# Reading the interface of a minibinder against an Lsr2-like protein

The target is an Lsr2-like DNA bridging protein, or possibly one domain of it: MARRTIELLTDDLDGSDGDGVATVTFALQGTTWEIDLSPENAAQLDQLLQPYMDAGRRVKQPRRRRSGSL

The starting design is a 91-residue minibinder: SPGMLADLMERLGFRRAAEAMRRMDRAAEEALKTGDTEPARRAFEEVQRAAREFAERNPKKRKAARLMGALAELHFEFDLGKVREAKRRQQ

A model of the two together, with the target as the first chain:
Amino acid sequence: MARRTIELLTDDLDGSDGDGVATVTFALQGTTWEIDLSPENAAQLDQLLQPYMDAGRRVKQPRRRRSGSL
Amino acid sequence: SPGMLADLMERLGFRRAAEAMRRMDRAAEEALKTGDTEPARRAFEEVQRAAREFAERNPKKRKAARLMGALAELHFEFDLGKVREAKRRQQ
């Protein structure tokens, strides 16, 4: 029987190893961040940013070109 | 929201930055009434210093410290905008 290896990401903010730690990508003030976050920390970051998103105007394009279907 | 960033900072071990962040939030509220943003600016500078010093002592927390500093700056600039708008309406 082969040995099973479980790869666990560690939350980059608090060092925790928990279910659901995943890589999140976002931009803040012109800098793109890639960070591993637990679900709790990802939710908290989203809540922190929400007032700025509510006050702002969304200016973005779909991840893929609108003229093409892939 | 008021207090959310300071609470996150404290939970992550950035205790001095969290304390300064709370002072910044209170100073910004007072600046809406007084127009004096200097206490908020001093507190913001303390947040940046505290986060930087924490990262120097805890290299594994360097990314977190940079994020805390960037979030604090965004928050501070948003507060300054509110103060400027309040002053404009009073003139």
């Amino acid at each position: 029987m082969a040995r099973r290896t479980i790869e666990l990401l560690t939350d980059d903010l608090d060092g925790s190893d928990g279910d659901g730690v995943a890589t999140v990508t976002f931009a803040l003030q012109g800098t793109t961040w890639e960070i591993d976050l637990s679900p709790e920390n990802a939710a908290q970051l989203d809540q922190l940013l929400q007032p700025y998103m509510d006050a702002g105007r969304r200016v973005k394009q779909p991840r893929r070109r609108r003229s093409g279907s892939l | 929201s008021p207090g959310m960033l300071a609470d996150l900072m404290e939970r992550l071990g950035f205790r001095r930055a969290a304390e300064a962040m709370r002072r910044m939030d209170r100073a910004a509220e007072e600046a809406l009434k007084t127009g004096d943003t200097e206490p908020a600016r001093r507190a913001f500078e303390e947040v940046q210093r505290a986060a930087r010093e924490f990262a120097e002592r805890n290299p594994k927390k360097r990314k977190a410290a940079r994020l805390m500093g960037a979030l604090a700056e965004l928050h501070f600039e948003f507060d300054l905008g509110k103060v400027r708008e309040a002053k404009r309406r009073q003139q």

The target site combines helical residues (N41, Q44, L45, Q47, L48, L49, Y52), strand residues (F26, L28, W33, I35) and loop residues (D12, L13, D14, Q29). The binder meets it mainly with helices 1 and 4. All structures and binding effects here are computed, not measured. Each candidate is built on, and compared with, the best design so far.

## F78->Y

What does a hydroxyl on this helix 4 ring do?

Result: Computed binding is about the same, and the mutation is set aside. F78 lies against target Y52 and A55. Tyrosine keeps the Y52 contact but loses A55, with no new hydrogen bond.

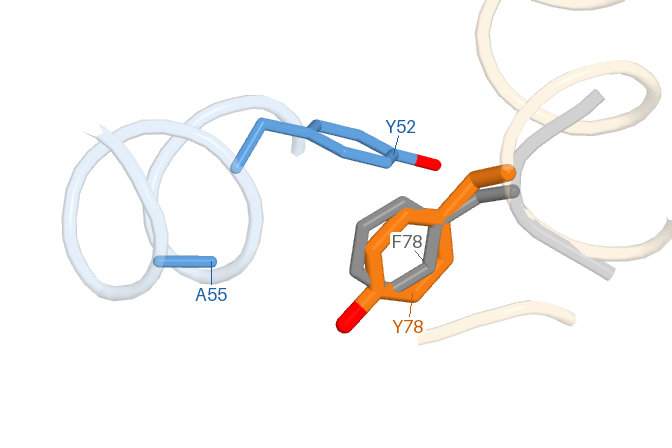
F78->Y beside target Y52 and A55, with the old side chain gray, the new one orange and target residues blue. Only one of the repeated predictions is pictured each time, with dashes for its possible hydrogen bonds; only those that persist from model to model count as bonds in the text.

## L8->F/M68->N

How does a ring in helix 1 fare alongside a polar residue in helix 4?

Result: No real change in affinity is expected, so neither is kept. Binder L8 contacts target Q44, and phenylalanine also reaches target L48. Position 68 has no lasting target contact either way, while binder L67 picks up target L13. The extra nonpolar contact brings no net benefit.

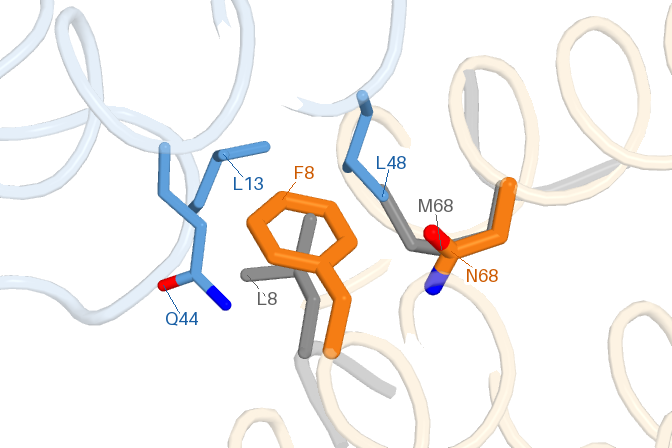
L8->F/M68->N with target L13, Q44 and L48.

## L8->F/L12->A/K63->I

What if that ring comes with a smaller residue 12 and an uncharged residue 63?

Result: The combination is predicted to diminish binding and is dropped. F8 spreads across target L13, Q44, L45 and L48. However, binder L12 covered target L13 and D14, whereas alanine only grazes L13. Isoleucine at 63 gives up lysine's salt bridge to target D12 and its contact with I35. Since F8 was tolerated before, these losses are the likelier cause.

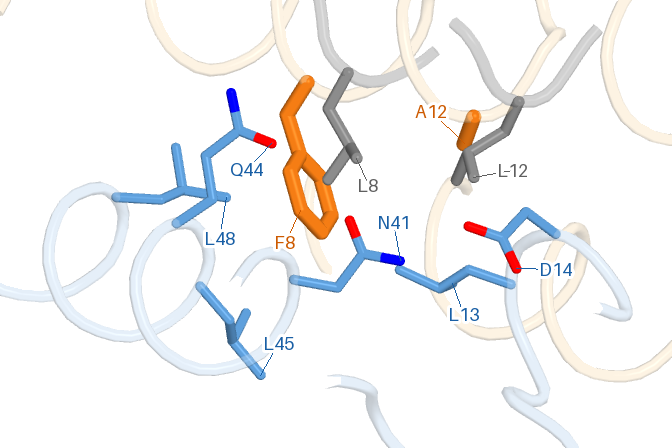
L8->F and L12->A with target L13, D14, N41, Q44, L45 and L48.

## R11->H

Can histidine stand in for arginine in helix 1?

Result: Computed binding goes down, so R11 stays. Arginine forms a salt bridge with target D14 and hydrogen bonds to N41 and Q44. Histidine merely brushes D14. Shorter and mostly uncharged, it probably cannot span this polar patch.

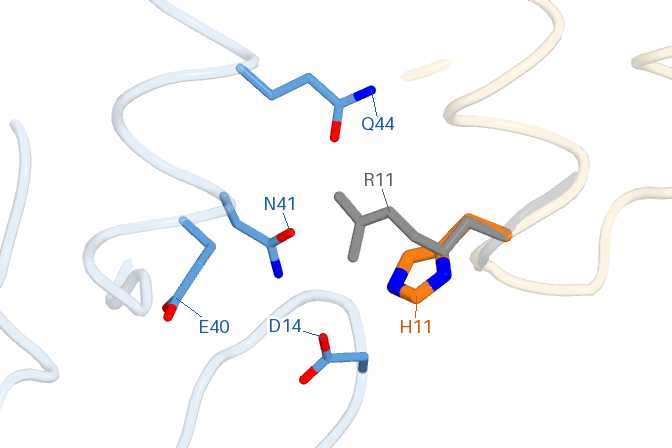
R11->H with target D14, E40, N41 and Q44.

## M4->E

What follows from putting an acid near the start of helix 1?

Result: Predicted binding holds level, and M4 is retained. Methionine rests on target Q47 and L48, while glutamate only skims these and Q44. Binder L67 again gains target L13. Close packing at position 4 appears dispensable here.

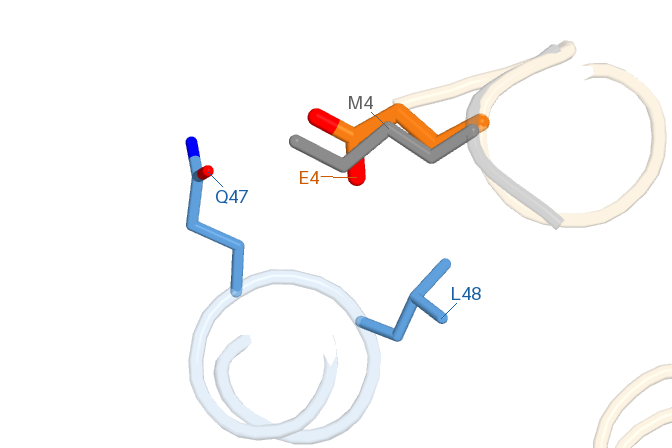
M4->E with target Q47 and L48.

## E73->R/H75->R

How does helix 4 respond to a pair of arginines?

Result: The pair is expected to enhance affinity, and this candidate becomes the best design so far. The contacts do not explain why. Residue 73 is only marginally in touch with target Q29 before and after, and R75 trades histidine's hydrogen bond to target Y52 for a glancing contact. Added positive charge may suit the target's many acidic residues, but neither mutation can be credited alone.

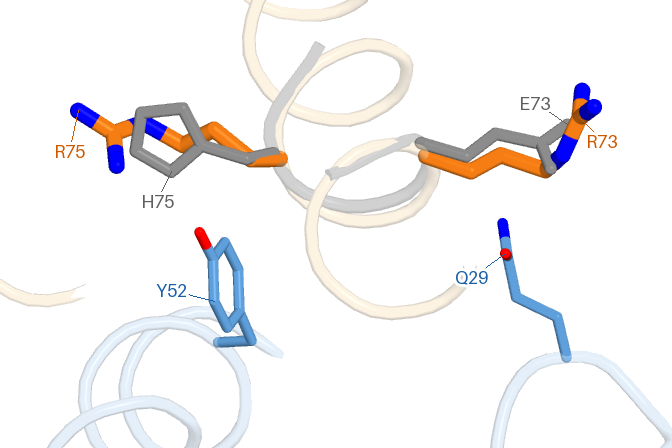
E73->R/H75->R with target Q29 and Y52.

## L12->I/A64->G

What happens with a leucine isomer in helix 1 and a glycine in helix 4?

Result: Computed binding hardly moves, and both are left behind. Binder I12 covers target L13 and D14 as leucine did. G64 swaps alanine's contact with L13 for a hydrogen bond between its backbone and that of target D12. Binder K61 loses its bond to the L13 backbone but meets D14, and binder L67 gains I35 and L45. The gains and losses seem to cancel.

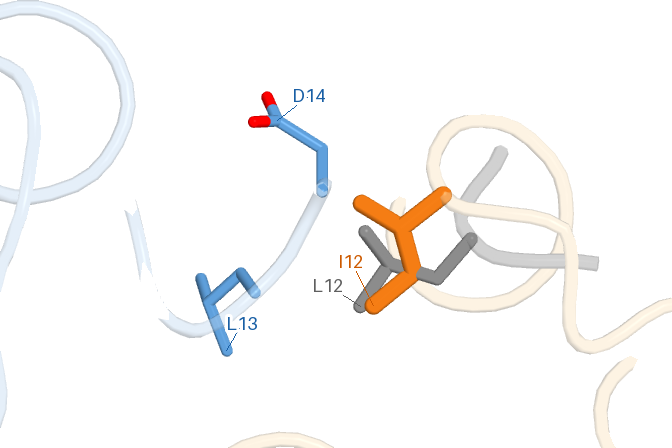
L12->I with target L13 and D14.

## M4->A/R16->D/A70->L

What comes of shrinking residue 4, reversing a charge in helix 2 and enlarging residue 70?

Result: Together they are expected to reduce affinity, and none is kept. Alanine at 4 retains only faint contacts, and residue 16 stays off the interface. L70 presses on target F26 and L28, which alanine at most grazed. Although binder R75 gains a backbone hydrogen bond with target Y52, L67 loses F26 and W33, and K63 loses I35. Leucine may crowd its neighbors off the strands, though the other mutations could contribute.

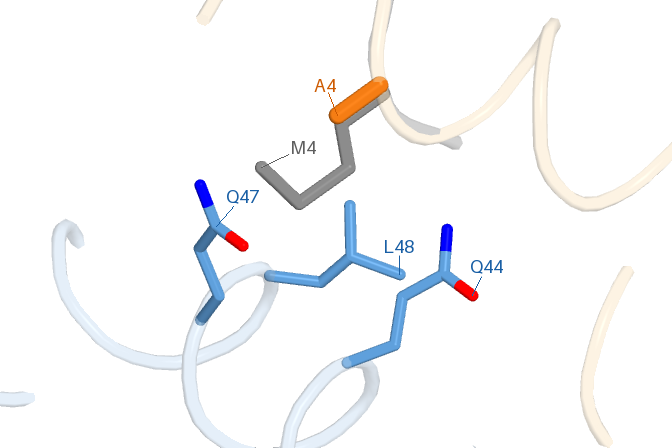
M4->A with target Q44, Q47 and L48.

## R73->E/L74->N

How do a restored glutamate and a small amide fare in helix 4?

Result: Computed binding goes down, and the pair is discarded. Binder L74 touches target L28 and Y52. Asparagine keeps L28 and hydrogen bonds to Q29, but lets go of Y52. Residue 73 still only skims Q29. The lost nonpolar cover, the charge reversal or both may be responsible.

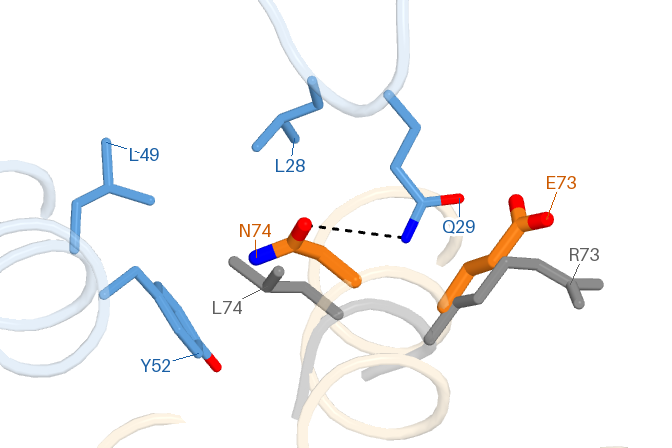
R73->E/L74->N with target L28, Q29, L49 and Y52.

## L5->F/L12->P/K63->E

What do a ring and a proline in helix 1 do together with an acid in helix 4?

Result: They are predicted to diminish binding sharply and are rejected. No reliable bound arrangement emerges, so only the old contacts are known: binder L5 with target L48, binder L12 with L13 and D14, and binder K63 with D12 and I35. Proline could disrupt the helix, and glutamate could repel target D12 where lysine formed a salt bridge.

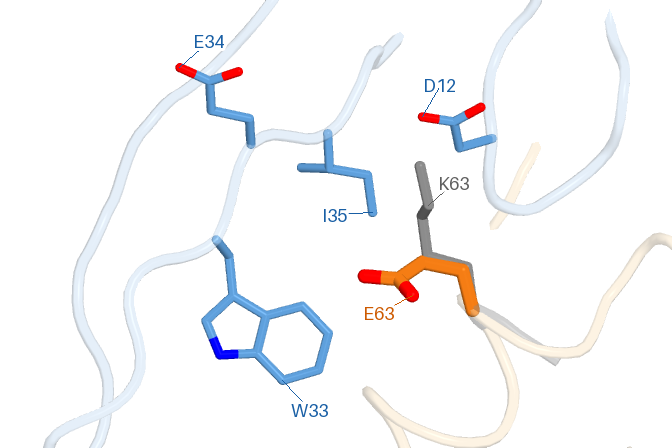
K63->E laid onto the earlier design's pose, with target D12, W33, E34 and I35.

## E77->I

Does a nonpolar side chain at binder position 77 matter?

Result: Expected affinity is essentially unchanged, and E77 remains. Both residues make only fleeting contact with target Q29, so isoleucine apparently finds little to bury itself against.

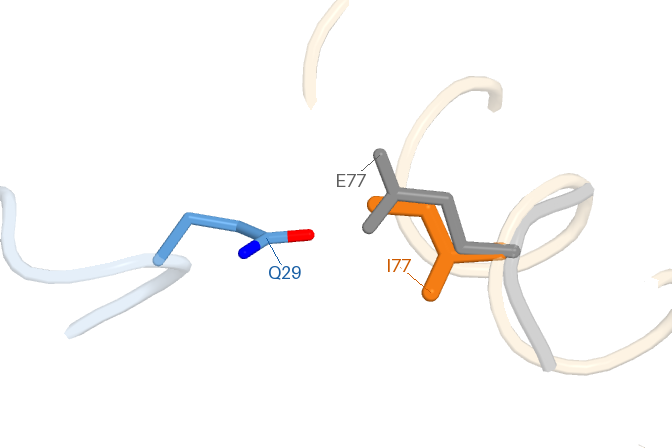
E77->I with target Q29.

## K60->R/F78->Y

What does tyrosine at 78 do when paired with a swap in the binder's loop?

Result: Computed binding stays where it was, and neither is adopted. Residue 60 makes no sustained target contact as lysine or arginine. Y78 again keeps target Y52 and loses A55.

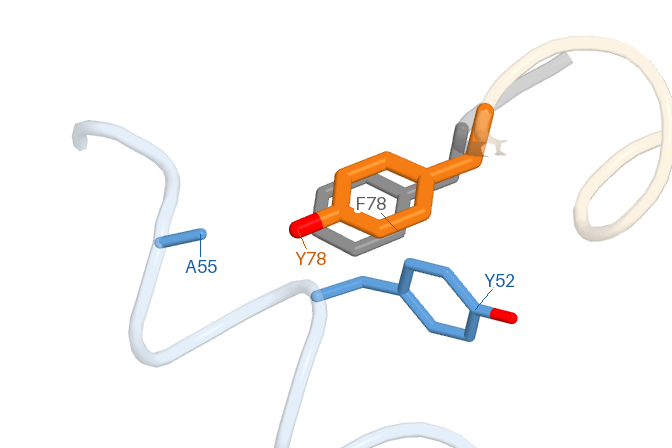
F78->Y with target Y52 and A55.

## L8->W

How does the largest aromatic side chain fare in helix 1?

Result: Tryptophan is predicted to boost binding and joins the best design so far. Where leucine contacted only target Q44, W8 lies against L13, N41, Q44, L45 and L48. It also hydrogen bonds to N41, while binder R11 loses its own bond there. The indole probably suits this mixed pocket because it offers both a broad nonpolar face and an NH donor, which phenylalanine lacks.

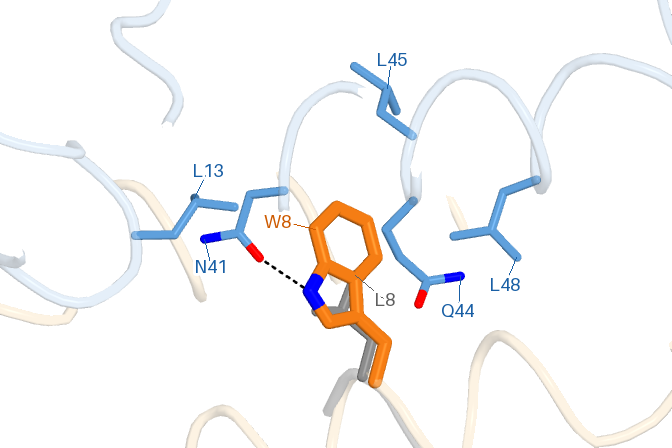
L8->W with target L13, N41, Q44, L45 and L48.

## Q48->L

What is the effect of a leucine in the binder's helix 3?

Result: Predicted binding is much the same, so the binder keeps Q48. Neither side chain engages the target. Binder M4 loses a contact with target Q44, at no evident cost.

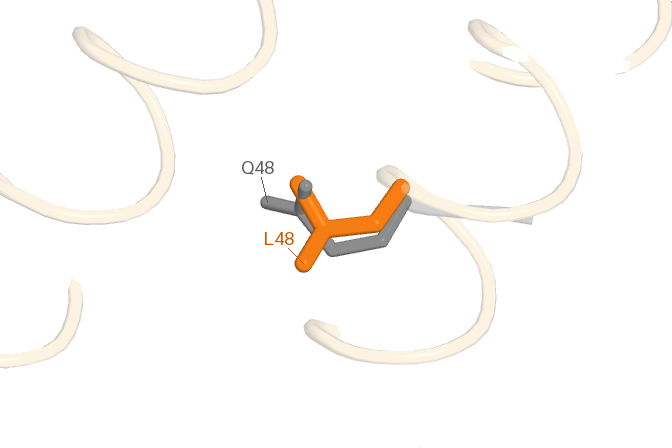
Q48->L in the binder, with no target residue close enough to be drawn.

## L74->F/E77->D/F78->Y

What happens when the far end of helix 4 takes a new ring, a shorter acid and a hydroxyl?

Result: Computed binding goes up, and all three are carried forward. F74 keeps leucine's contacts with target L28 and Y52, and adds both packing and a backbone hydrogen bond with Q29. D77 hydrogen bonds to Q29, which glutamate only brushed. Y78 stays on Y52 without A55, and binder R75 now leans on Y52 too. Binder A70 loses L28, and R73 loses Q29. Because F78->Y was neutral earlier, F74 and D77 are the likelier sources of the gain, though neither is tested alone.

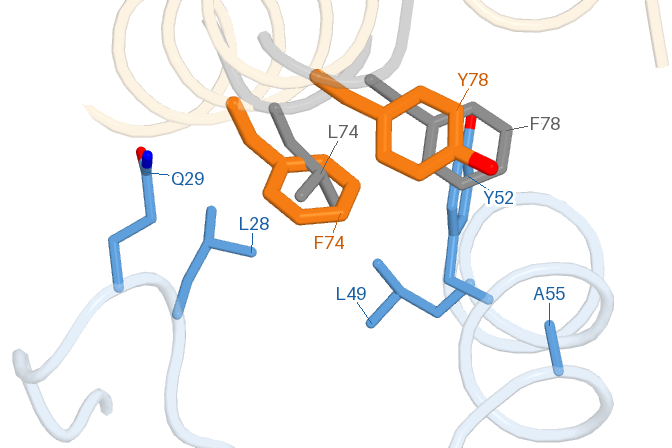
L74->F and F78->Y with target L28, Q29, L49, Y52 and A55.

## K61->M/R73->E/F74->L

What if residues 73 and 74 revert while a loop lysine becomes methionine?

Result: This set is expected to reduce affinity and is not kept. M61 cannot make lysine's hydrogen bond to the backbone of target L13. L74 holds target L28 and Y52 but loses Q29, and binder R75 no longer leans on Y52. E73 sits lightly by Q29, as arginine did. Any of the three mutations could contribute.

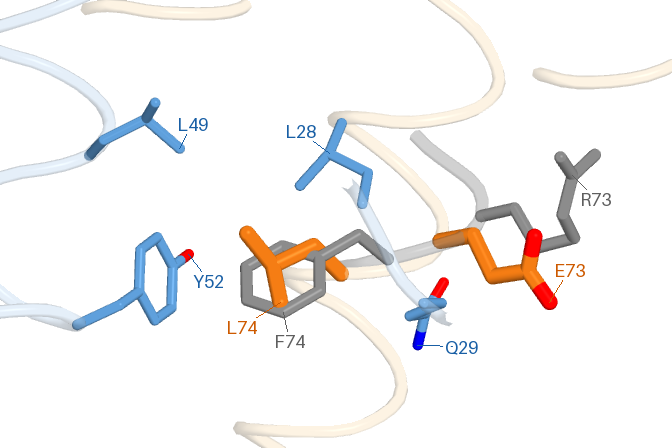
R73->E and F74->L with target L28, Q29, L49 and Y52.

## A64->G/F74->Y

How does glycine at 64 combine with a hydroxyl on ring 74?

Result: Computed binding goes down steeply, so A64 and F74 stay. Y74 still contacts target L28, Q29 and Y52, but the backbone hydrogen bond with Q29 disappears. G64 again trades target L13 for a backbone bond with D12. Binder K61 shifts from L13 to D14, L67 shifts from L13 to I35, and M68 meets L13. Glycine was tolerated in an earlier pairing, which casts suspicion on the hydroxyl, but these modest shifts do not clearly explain so large a drop.

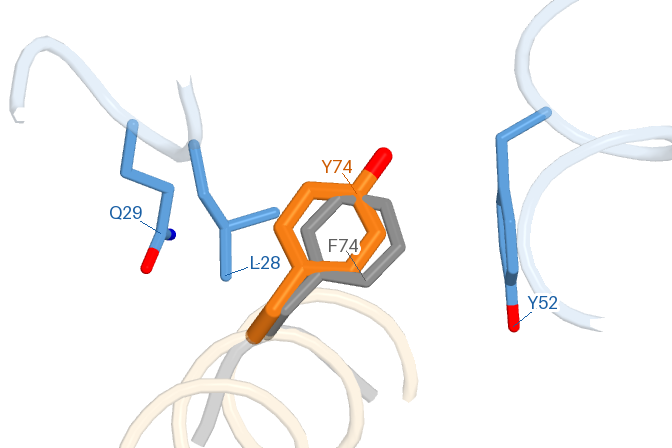
F74->Y with target L28, Q29 and Y52.

## L67->E

What does an acid do at binder position 67 in helix 4?

Result: It is predicted to diminish binding severely and is discarded. Leucine nestles against target L13, F26 and W33, whereas the glutamate candidate cannot be placed on the target with confidence. Burying a charge among these nonpolar side chains is probably too costly.

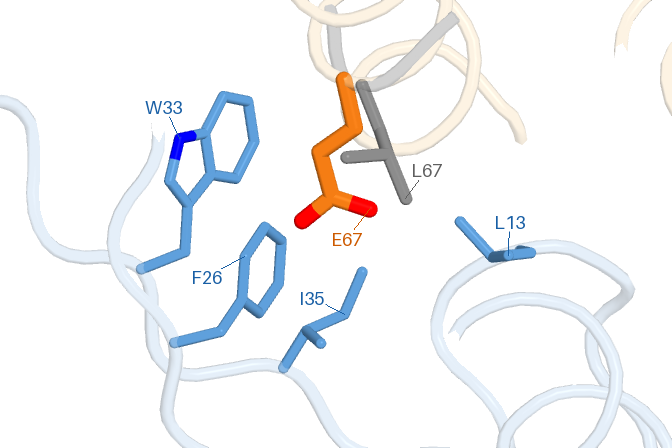
L67->E laid onto the earlier design's pose, with target L13, F26, W33 and I35.

## R66->Y/A70->T

How do tyrosine and threonine fare opposite the target's strands?

Result: The pair is expected to reduce affinity greatly and is not adopted. Y66 contacts target W33 as arginine did, but T70 loses alanine's contact with W33 and only grazes L28. Binder L71 moves from target L28 to L48, W8 loses L48, and F74 loses its backbone bond with Q29. Such scattered changes suggest a shifted binder, perhaps because branched threonine fits poorly, though Y66 may share the blame.

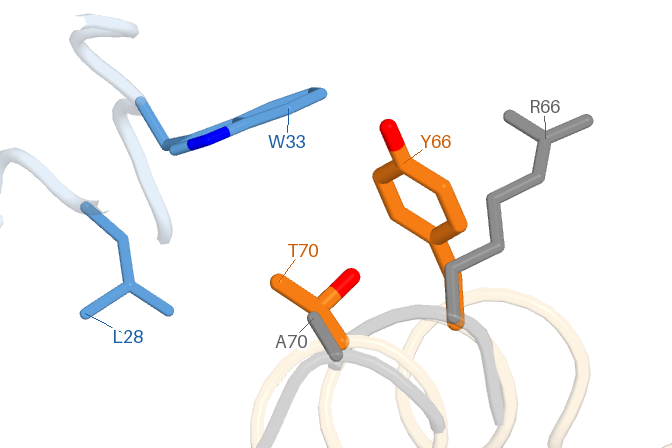
R66->Y/A70->T with target L28 and W33.

## The final design and what this target wants

The best design overall carries L8->W/E73->R/L74->F/H75->R/E77->D/F78->Y: SPGMLADWMERLGFRRAAEAMRRMDRAAEEALKTGDTEPARRAFEEVQRAAREFAERNPKKRKAARLMGALARFRFDYDLGKVREAKRRQQ

Its computed binding is far above that of the starting design, and its interface is modelled with confidence.

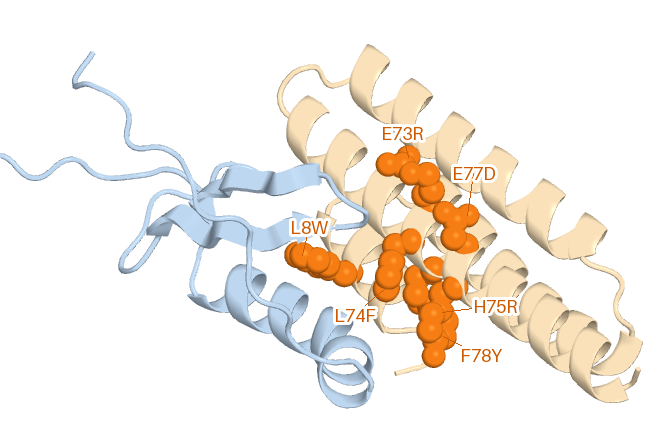
The whole final complex, with the target pale blue, the binder pale orange and side chains that differ from the start as orange spheres.

The predictions favor a nonpolar center with polar contacts around it. The clearest single-mutation evidence supports tryptophan at binder position 8, reaching among target L13, L45 and L48 and bonding to N41; leucine at 67, against target L13, F26 and W33; and arginine over histidine at 11, which in the final model bonds to target Q44. Binder L5, L12 and L71 complete the nonpolar surface.

Combined mutations give less certain guidance. They favor phenylalanine at 74 across target L28, Q29 and Y52, aspartate at 77 beside Q29, and arginines at 73 and 75, the latter bonding to Y52 in the final model. They also support keeping binder K63 paired with target D12, K61 on the backbone of target L13, and a small alanine at 70. Position 4 tolerates glutamate, and 78 accepts either phenylalanine or tyrosine.

Above all, the predictions argue against an acid at 67. More tentatively, they disfavor losing the positive charge at 63, alanine or proline at 12, larger side chains at 70, and asparagine or tyrosine at 74.